The starting design is a 77-residue minibinder that rests against its target, Immunity MXAN-0049 protein domain-containing protein, with a pair of strands and three helices. Everything said here about structure and binding comes from computational prediction rather than measurement.

Target sequence: MYCGRPIEATHLPTKIELSGPKRQIPDLYDAYALFISAKVKDVVESFEPDVHQFFPIEFVWEDGSHAADRFWFVPCNRLDTVDRAKTTFEFRNLWFLDGSKKELVFNRSQIGSHHVWIDKFIVMPTPAISEALKAALDAAGITGAHCQHFPETD

Starting binder sequence: EIKLSQKGDIVSMEAYGIIISMPKKTAQEALKELEAIDFSKMSPEEALAEFMSKPLGYQQQIFKDKGLKEKFLKMLQ

Co-folded model of the target and the binder:
Amino acid sequence: MYCGRPIEATHLPTKIELSGPKRQIPDLYDAYALFISAKVKDVVESFEPDVHQFFPIEFVWEDGSHAADRFWFVPCNRLDTVDRAKTTFEFRNLWFLDGSKKELVFNRSQIGSHHVWIDKFIVMPTPAISEALKAALDAAGITGAHCQHFPETD
Amino acid sequence: EIKLSQKGDIVSMEAYGIIISMPKKTAQEALKELEAIDFSKMSPEEALAEFMSKPLGYQQQIFKDKGLKEKFLKMLQ
């Protein structure tokens, strides 16, 4: 799901059961993949129209009742965005991140004008977003956005 | 914690407050697709992209417990 490329949806579920008590479901729900609300989809499409994949999914409660409509979110920007000169992790054909005090630094010119991407070389990839997209999500009142900030250069 | 179960010909994974269920045959087919990838013909970043494009590839990455991963693979046999 976090390959940064279009995927084949052949094996993707169209319905998923939520375990536990009935509750509000965040607009951004990070589990096996990133599940997003239509509200999040609209914000992302306003920044990067026709770039990413969105596959409809229904969340249901254990009793089979409807919980929410969401999308499997597949970011389709695959970029080399880590600043190799400033990042203090060692590059070993891939970036193997750990809990050490080393620093991951992103390069603005390598990101360019992109707003959602997957870095090519980071092991255990997770979607990255621009500051502008983050601000737009916050302004729209999007729930469940848990972003770690990383330094940028250039 | 990831929980694995099987009921008849349906296999299920529960984690992060969700349960993903599929026919065992579907899971076996997805595993065959993943196992057919020849990583020796790919650069490391291409291998990562190909692995992460498959449904079970991502799920297997979250199996940090080797015993849990082995249990899952056994369940699909």
């Amino acid at each position: 799901m976090y390959c940064g490329r279009p995927i084949e949806a052949t094996h993707l579920p169209t319905k998923i059961e939520l375990s536990g008590p009935k509750r509000q479901i965040p607009d951004l729900y990070d589990a096996y993949a990133l599940f997003i609300s239509a509200k999040v989809k609209d914000v992302v499409e306003s920044f990067e129209p026709d770039v990413h994949q969105f596959f409809p999914i229904e969340f249901v409660w254990e009793d089979g009742s409807h919980a929410a409509d969401r999308f499997w979110f597949v970011p389709c920007n695959r970029l080399d965005t880590v600043d190799r000169a400033k990042t203090t992790f060692e590059f070993r054909n891939l970036w193997f991140l750990d809990g050490s005090k080393k620093e991951l630094v992103f390069n603005r010119s390598q990101i360019g004008s992109h707003h959602v991407w997957i870095d090519k070389f980071i092991v255990m990839p997770t979607p990255a977003i621009s500051e502008a997209l983050k601000a737009a999500l916050d302004a729209a009142g999007i729930t469940g956005a848990h972003c770690q900030h990383f330094p940028e250069t250039d | 914690e990831i929980k694995l179960s099987q009921k008849g010909d349906i296999v299920s994974m529960e984690a992060y407050g969700i349960i993903i269920s599929m026919p065992k045959k579907t899971a076996q087919e997805a595993l065959k697709e993943l196992e057919a990838i020849d990583f020796s013909k790919m650069s490391p970043e291409e291998a990562l992209a190909e692995f992460m494009s498959k449904p079970l590839g991502y799920q297997q990455q979250i199996f940090k417990d080797k015993g849990l991963k082995e249990k899952f693979l056994k369940m699909l046999q």

The binder's strand 3 and the loop before it pair with the target's backbone at Glu17 and Ser19, while several binder side chains gather around target Tyr32. Helix 1 meets target His11, helix 2 runs past the target's N-terminus and Arg78, and helix 3 reaches target Met124.

## Candidate 1

Problem: What happens when A15P, I18V and I20G alter the strands and L48A trims helix 2?

Solution: The modelled interaction gets much weaker, and no reliable pose emerges. Binder Ala15, Ile18 and Ile20 all originally touch target Tyr32, and both isoleucines meet target Ile16. Smaller side chains probably hollow out this cluster, while proline and glycine may unsettle the strands.

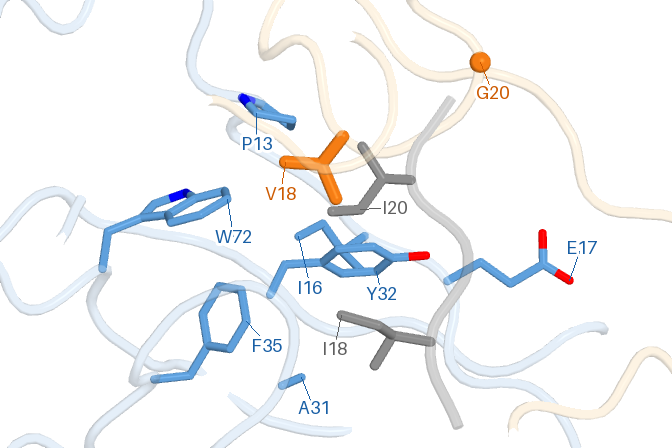
I18V and I20G overlaid on the baseline pose near target Ile16, Tyr32 and Phe35, with old side chains gray, new ones orange and target residues blue. Throughout, dashed lines are the polar contacts of just the one model drawn; the text counts only contacts that most of the models share.

## Candidate 2

Problem: How does the binder fare with I18E in strand 3, A30F and E33R in helix 1, and E46K in helix 2?

Solution: It comes out far behind in the prediction, without a dependable placement. Glutamate puts a charge where binder Ile18 nestles among hydrophobic target residues, and lysine reverses the charge that pairs binder Glu46 with target Arg5. Either could be costly, but neither is tested alone.

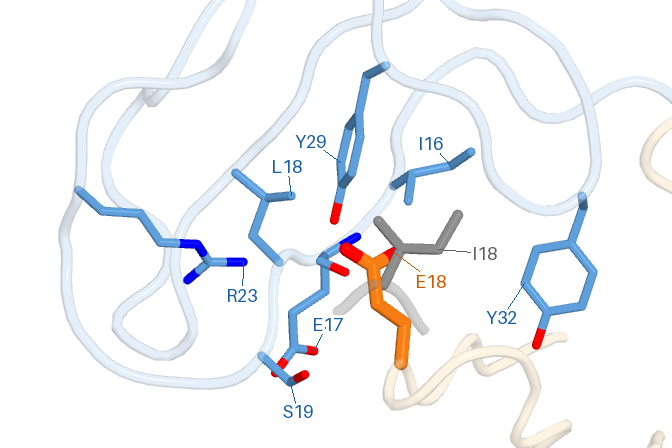
I18E overlaid on the baseline pose, beside target Ile16, Tyr29 and Tyr32.

## Candidate 3

Problem: What follows from I19Y in strand 3, E45Y in helix 2, and Q59N and I62A in helix 3?

Solution: The calculation strongly disfavors the set and leaves its position uncertain. In the baseline, binder Ile19 lies against target Glu17 and Ser19, Glu45 against target Phe121, and Ile62 against target Tyr32. The bulky tyrosines may fit poorly, and alanine offers less packing surface.

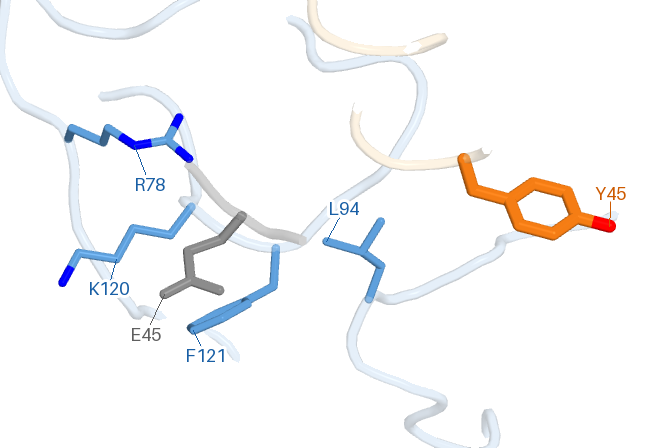
E45Y overlaid on the baseline pose, near target Arg78 and Phe121.

## Candidate 4

Problem: A15N, G17A and I18Y change the turn between the strands and its flanks, with S53A in helix 2. What is the effect?

Solution: Predicted binding is far weaker, with no trustworthy pose. Binder Gly17 originally makes backbone hydrogen bonds to target Ser19 and Arg23, perhaps using a shape that glycine adopts most easily. Tyrosine may also overfill the space that binder Ile18 occupies.

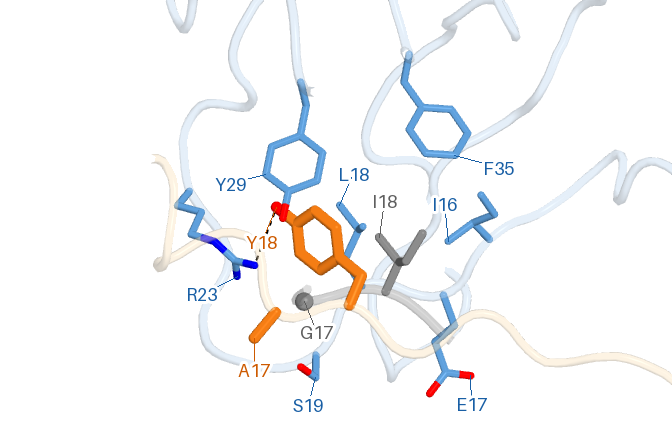
I18Y and G17A with target Ile16, Ser19, Arg23 and Tyr29.

## Candidate 5

Problem: Where do G17Q in the turn and E45M in helix 2 leave the design?

Solution: Far behind in the prediction, which cannot place it reliably. Glutamine may strain the turn that bonds to target Ser19, while methionine removes a negative charge beside target Arg78. The two effects cannot be separated here.

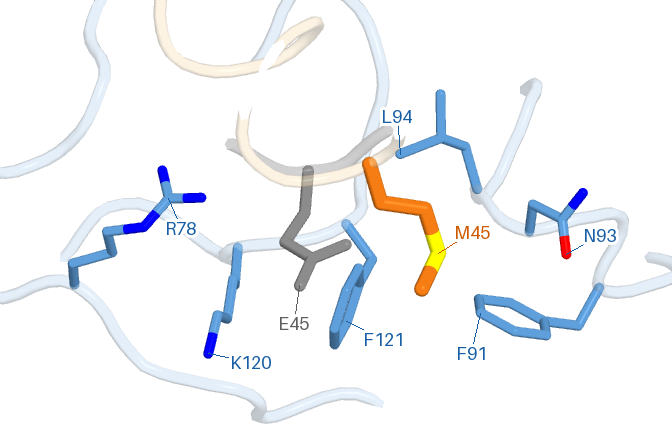
E45M among target Arg78, Leu94, Lys120 and Phe121.

## Candidate 6

Problem: What comes of M52D in helix 2 together with Q59I, Q61F and I62G in helix 3?

Solution: The modelled interaction is about unchanged, so the baseline stays. Binder Asp52 gives up methionine's packing with target Tyr2 and Pro125 but keeps the backbone bond to target Met1. Binder Phe61 still meets target Met124. Binder Ile59 gains contact with target Tyr32 as position 62 loses it, possibly compensating.

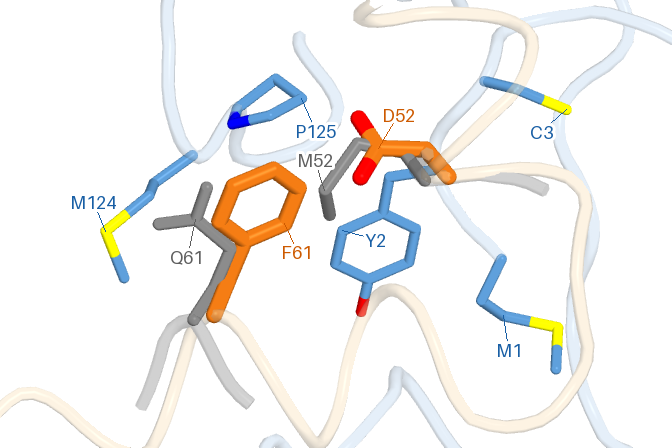
M52D and Q61F with target Met1, Cys3 and Met124.

## Candidate 7

Problem: What does Y16K, a lone mutation in the turn, do?

Solution: The modelled interaction gets stronger, and Y16K joins the baseline. Binder Lys16 retains the backbone hydrogen bond to target Tyr29 and the contact with target Ala31, and it also leans on target Tyr32. Its flexible hydrocarbon stem may follow this surface better than a rigid ring does.

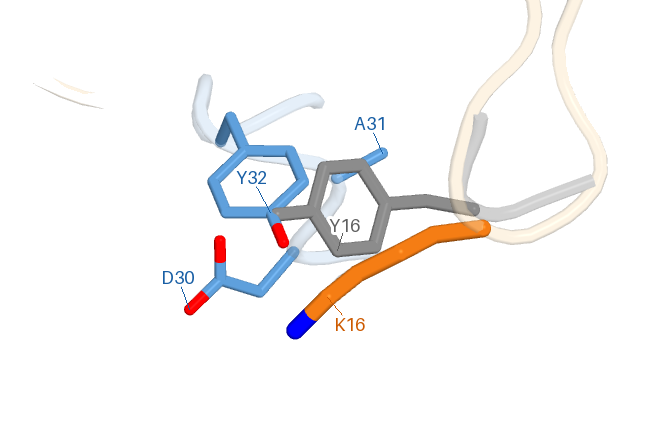
Y16K beside target Asp30, Ala31 and Tyr32.

## Candidate 8

Problem: How does I18H in strand 3 perform alongside P44I, E46V and M52V in helix 2?

Solution: It is heavily disfavored by the calculation, and no clear pose remains. Polar histidine probably suits target Ile16 and Phe35 less well than isoleucine does. Valine cannot reproduce the salt bridges that binder Glu46 makes with target Arg5 and Arg78, and branching close to the backbone tends to destabilize helices.

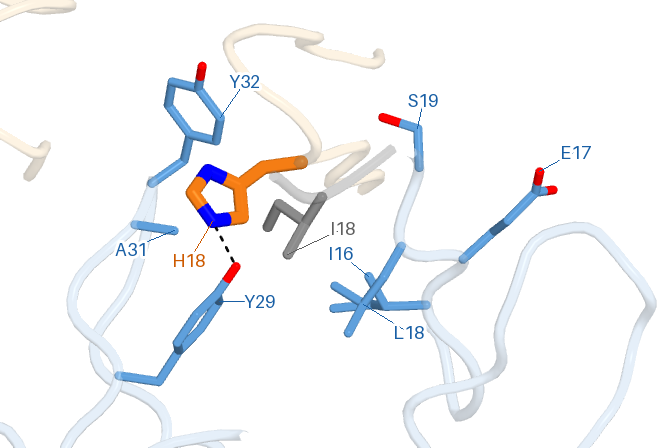
I18H near target Ile16, Tyr29 and Ala31.

## Candidate 9

Problem: Suppose the strands take A15G and I18H, helix 2 takes L48M and helix 3 takes Y58Q. What results?

Solution: The candidate falls far behind in the prediction, its placement unresolved. Besides again making binder position 18 polar, it removes the Ala15 methyl group and the Tyr58 ring, both of which rest on target Tyr32. Lost hydrophobic packing is a plausible cause.

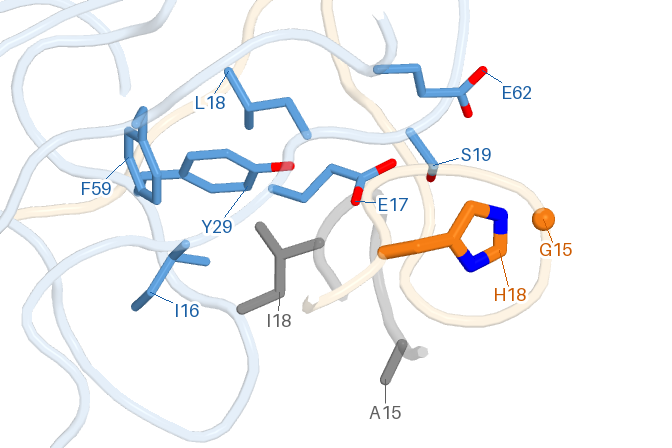
I18H and A15G overlaid on the baseline pose, near target Ile16, Ser19 and Tyr29.

## Candidate 10

Problem: What changes when helix 1 receives T26E and A30M?

Solution: The calculation favors the pair, and both carry forward. Binder Glu26 hydrogen-bonds to target His11, which threonine only packed against, and Met30 maintains alanine's contact with that ring. The longer side chains may hold the histidine more snugly. Elsewhere, binder Glu45 gains a salt bridge to target Arg78.

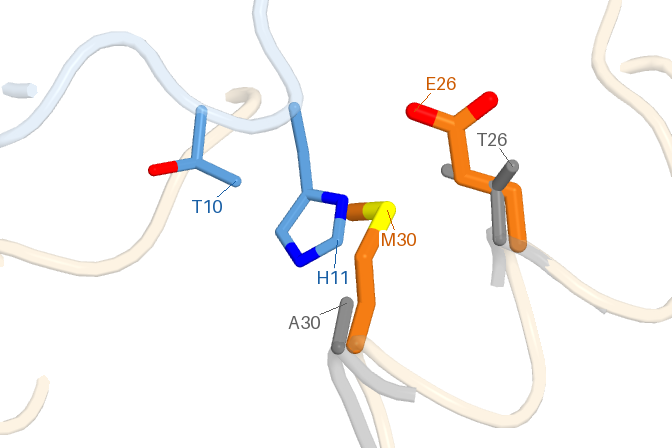
T26E and A30M beside target Thr10 and His11.

## Candidate 11

Problem: G17D enters the turn, E29A and E33K helix 1, and Q60L helix 3. How do they compare with the baseline?

Solution: The modelled interaction gets much weaker. Binder Asp17 keeps its backbone pairing with target Ser19 and even adds a salt bridge to target Arg23 and a hydrogen bond to target Tyr29. Binder Lys33 still bonds to target His11. However, binder Lys16 trades its bond to target Tyr29 for one to target Asp30, suggesting a distorted turn. The contacts alone do not explain so large a drop.

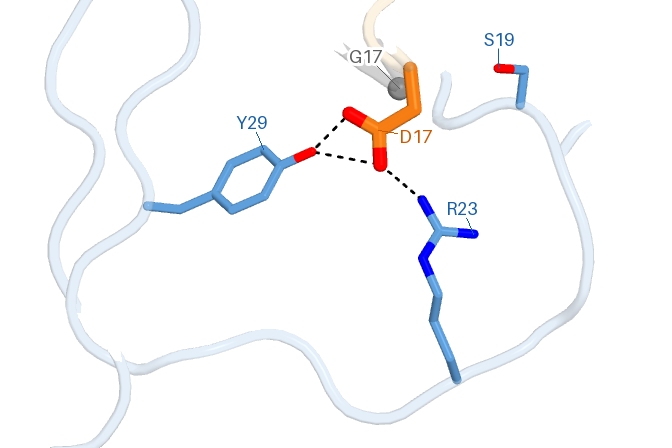
G17D with target Ser19, Arg23 and Tyr29.

## Candidate 12

Problem: What is the net effect of M30A in helix 1 with L48R, F51A and M52D in helix 2?

Solution: The prediction is roughly level, and none is kept. Binder Ala30 still touches target His11, and Arg48 settles against target Leu94 and Val123, which leucine only grazed. That gain may offset the packing that binder position 52 loses with target Tyr2 and Pro125.

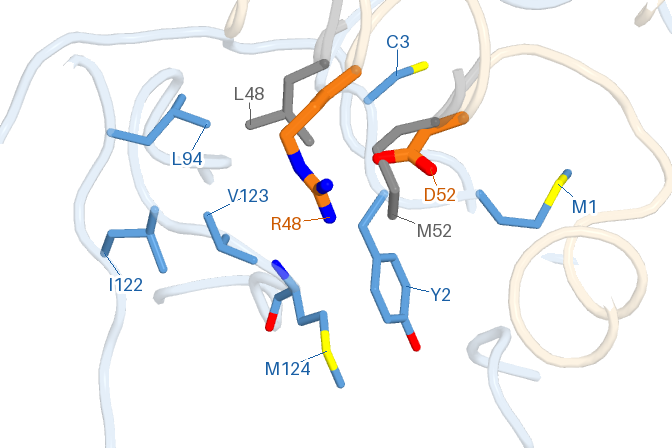
M52D and L48R with target Met1, Cys3, Leu94 and Val123.

## Candidate 13

Problem: Q61N shortens one side chain in helix 3. How does the calculation respond?

Solution: It finds little difference, and the baseline stands. Binder Asn61 touches target Tyr32 as glutamine did, consistent with their shared amide chemistry. The salt bridge to target Arg78 passes from binder Glu45 to Glu46, which also pairs with target Arg5.

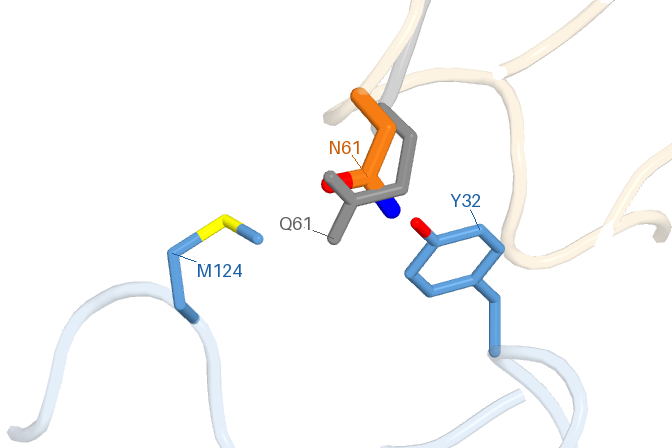
Q61N near target Tyr32 and Met124.

## Candidate 14

Problem: What if Q61N comes with A49S in helix 2?

Solution: This pair comes out behind in the prediction. Binder Ser49 hydrogen-bonds to target Arg5 in place of alanine's packing on target Arg78, and binder Glu50 also pairs with that Arg5. Meanwhile binder Glu45 loses its salt bridge, and Asn61 only brushes target Tyr32. The new polar contacts may not repay those losses.

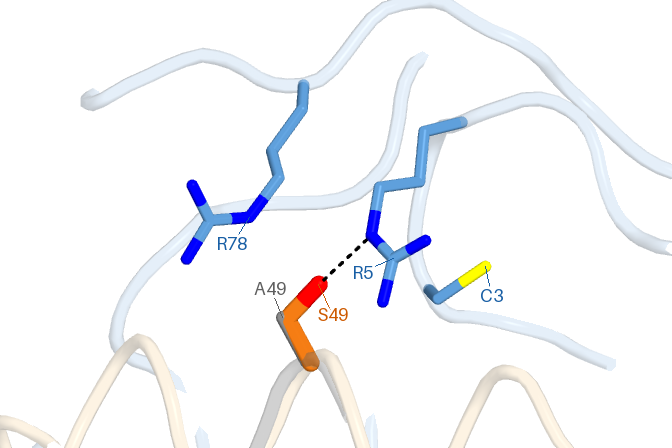
A49S with target Cys3, Arg5 and Arg78.

## Candidate 15

Problem: How do A49S and Q61N fare with Q59L in helix 3 and K69E in helix 4?

Solution: They come out ahead in the prediction, and all four enter the baseline. Binder Ser49 and Glu50 again engage target Arg5, while Asn61 now rests on target Met124. Binder Pro55 shifts from target His11 to Leu12, and binder Tyr58 gains target Tyr2. Only Q59L and K69E distinguish this candidate from the previous one, yet neither position makes a lasting target contact. Their effect may be indirect, through helix packing or overall charge.

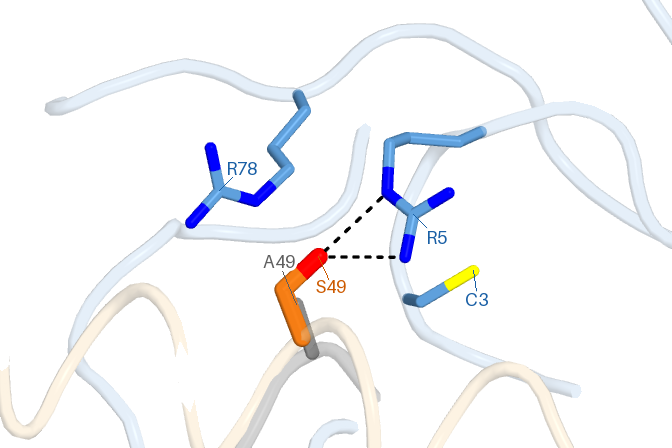
A49S in this candidate, beside target Cys3, Arg5 and Arg78.

## Candidate 16

Problem: What happens with I2M near the binder's N-terminus, E45Y and E50K in helix 2, and P55T in helix 3?

Solution: The calculation strongly disfavors them and yields no convincing pose. In the baseline, binder Glu45 and Glu50 form salt bridges with target Arg78 and Arg5, respectively. Removing both acids and adding a lysine probably spoils the match to this positive patch.

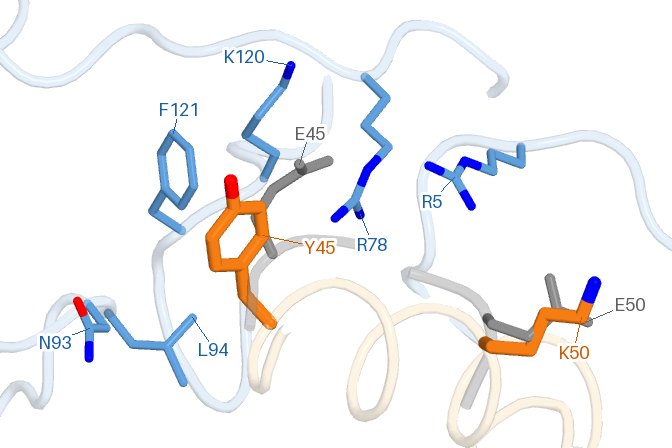
E45Y and E50K near target Arg5, Arg78 and Lys120.

## Candidate 17

Problem: How does E26A in helix 1 do on its own?

Solution: The modelled interaction becomes far weaker. The hydrogen bond from binder Glu26 to target His11 disappears, and alanine makes no consistent contact in its place. Threonine and glutamate both reach that histidine, so alanine is probably too short.

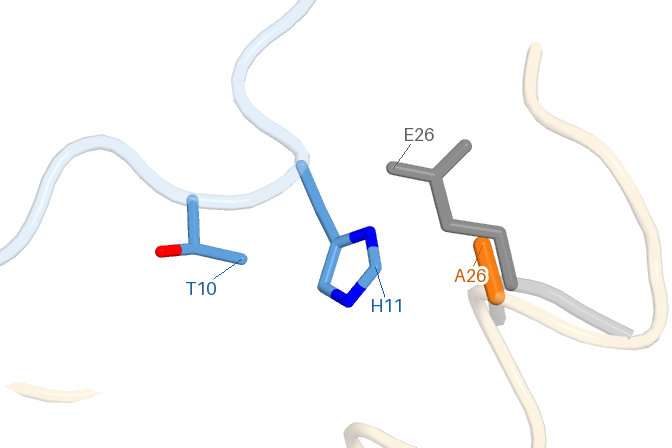
E26A beside target Thr10 and His11.

## Candidate 18

Problem: What do I19V in strand 3 and E45L in helix 2 bring?

Solution: They put the design far behind in the prediction. Binder Val19 preserves the backbone pairing with target Glu17 but loses isoleucine's packing. Binder Leu45 touches target Phe121 but no longer Arg78 or Lys120, and binder Pro44 leaves target Asn93 and Leu94. The start of helix 2 seems to loosen, though either mutation could contribute to the drop.

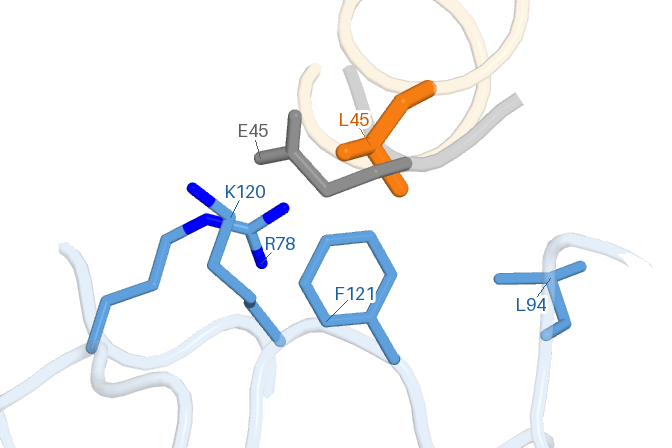
E45L with target Arg78, Lys120 and Phe121.

## Candidate 19

Problem: Where does the design land with K16D in the turn, I19R in strand 3, E45D in helix 2 and Y58V in helix 3?

Solution: It is heavily disfavored by the calculation. Binder Asp45 retains the salt bridge to target Arg78, and Arg19 still pairs with the target strand. Binder Asp16, however, loses lysine's contacts, and Val58 touches only target Met1, whereas tyrosine reached target Tyr2, Tyr32 and Met124. These losses are the likelier cause, though none is isolated.

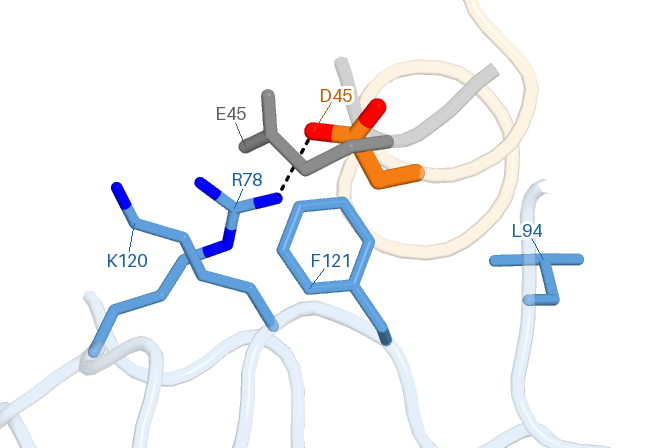
E45D with target Arg78, Lys120 and Phe121.

## The resulting design

Candidate 15 is the best overall, far ahead of the start in the prediction and with a confidently modelled interface. It carries Y16K, T26E, A30M, A49S, Q59L, Q61N and K69E.

Final binder sequence: EIKLSQKGDIVSMEAKGIIISMPKKEAQEMLKELEAIDFSKMSPEEALSEFMSKPLGYLQNIFKDKGLEEKFLKMLQ

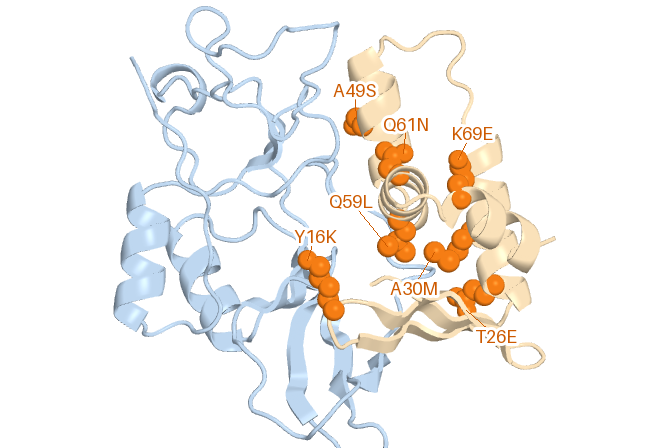
The whole final complex, with the target pale blue, the binder pale orange and side chains that differ from the start as orange spheres.

The predictions favor a hydrophobic center around target Ile16, Tyr32 and Phe35, supplied by binder Ala15, Ile18, Ile20 and the aromatic Tyr58. Beside it, binder Gly17 and Ile19 pair with the target's backbone, and lysine at position 16 is preferred to tyrosine.

Around that center, they favor polar side chains with enough reach. Binder Glu26 hydrogen-bonds to target His11, while an acidic helix 2, with Glu45 and Glu50, complements target Arg78 and Arg5. Binder positions 30, 52 and 61 appear more tolerant of change.

The predictions argue most directly against alanine at binder position 26. Every candidate that replaces binder Gly17, Ile18, Ile19 or Glu45 also falls far behind, although always with other mutations present. The safer modelled choices are to keep glycine in the turn, keep the isoleucines in strand 3, and avoid turning the acids that face the target's arginines into neutral or positive residues.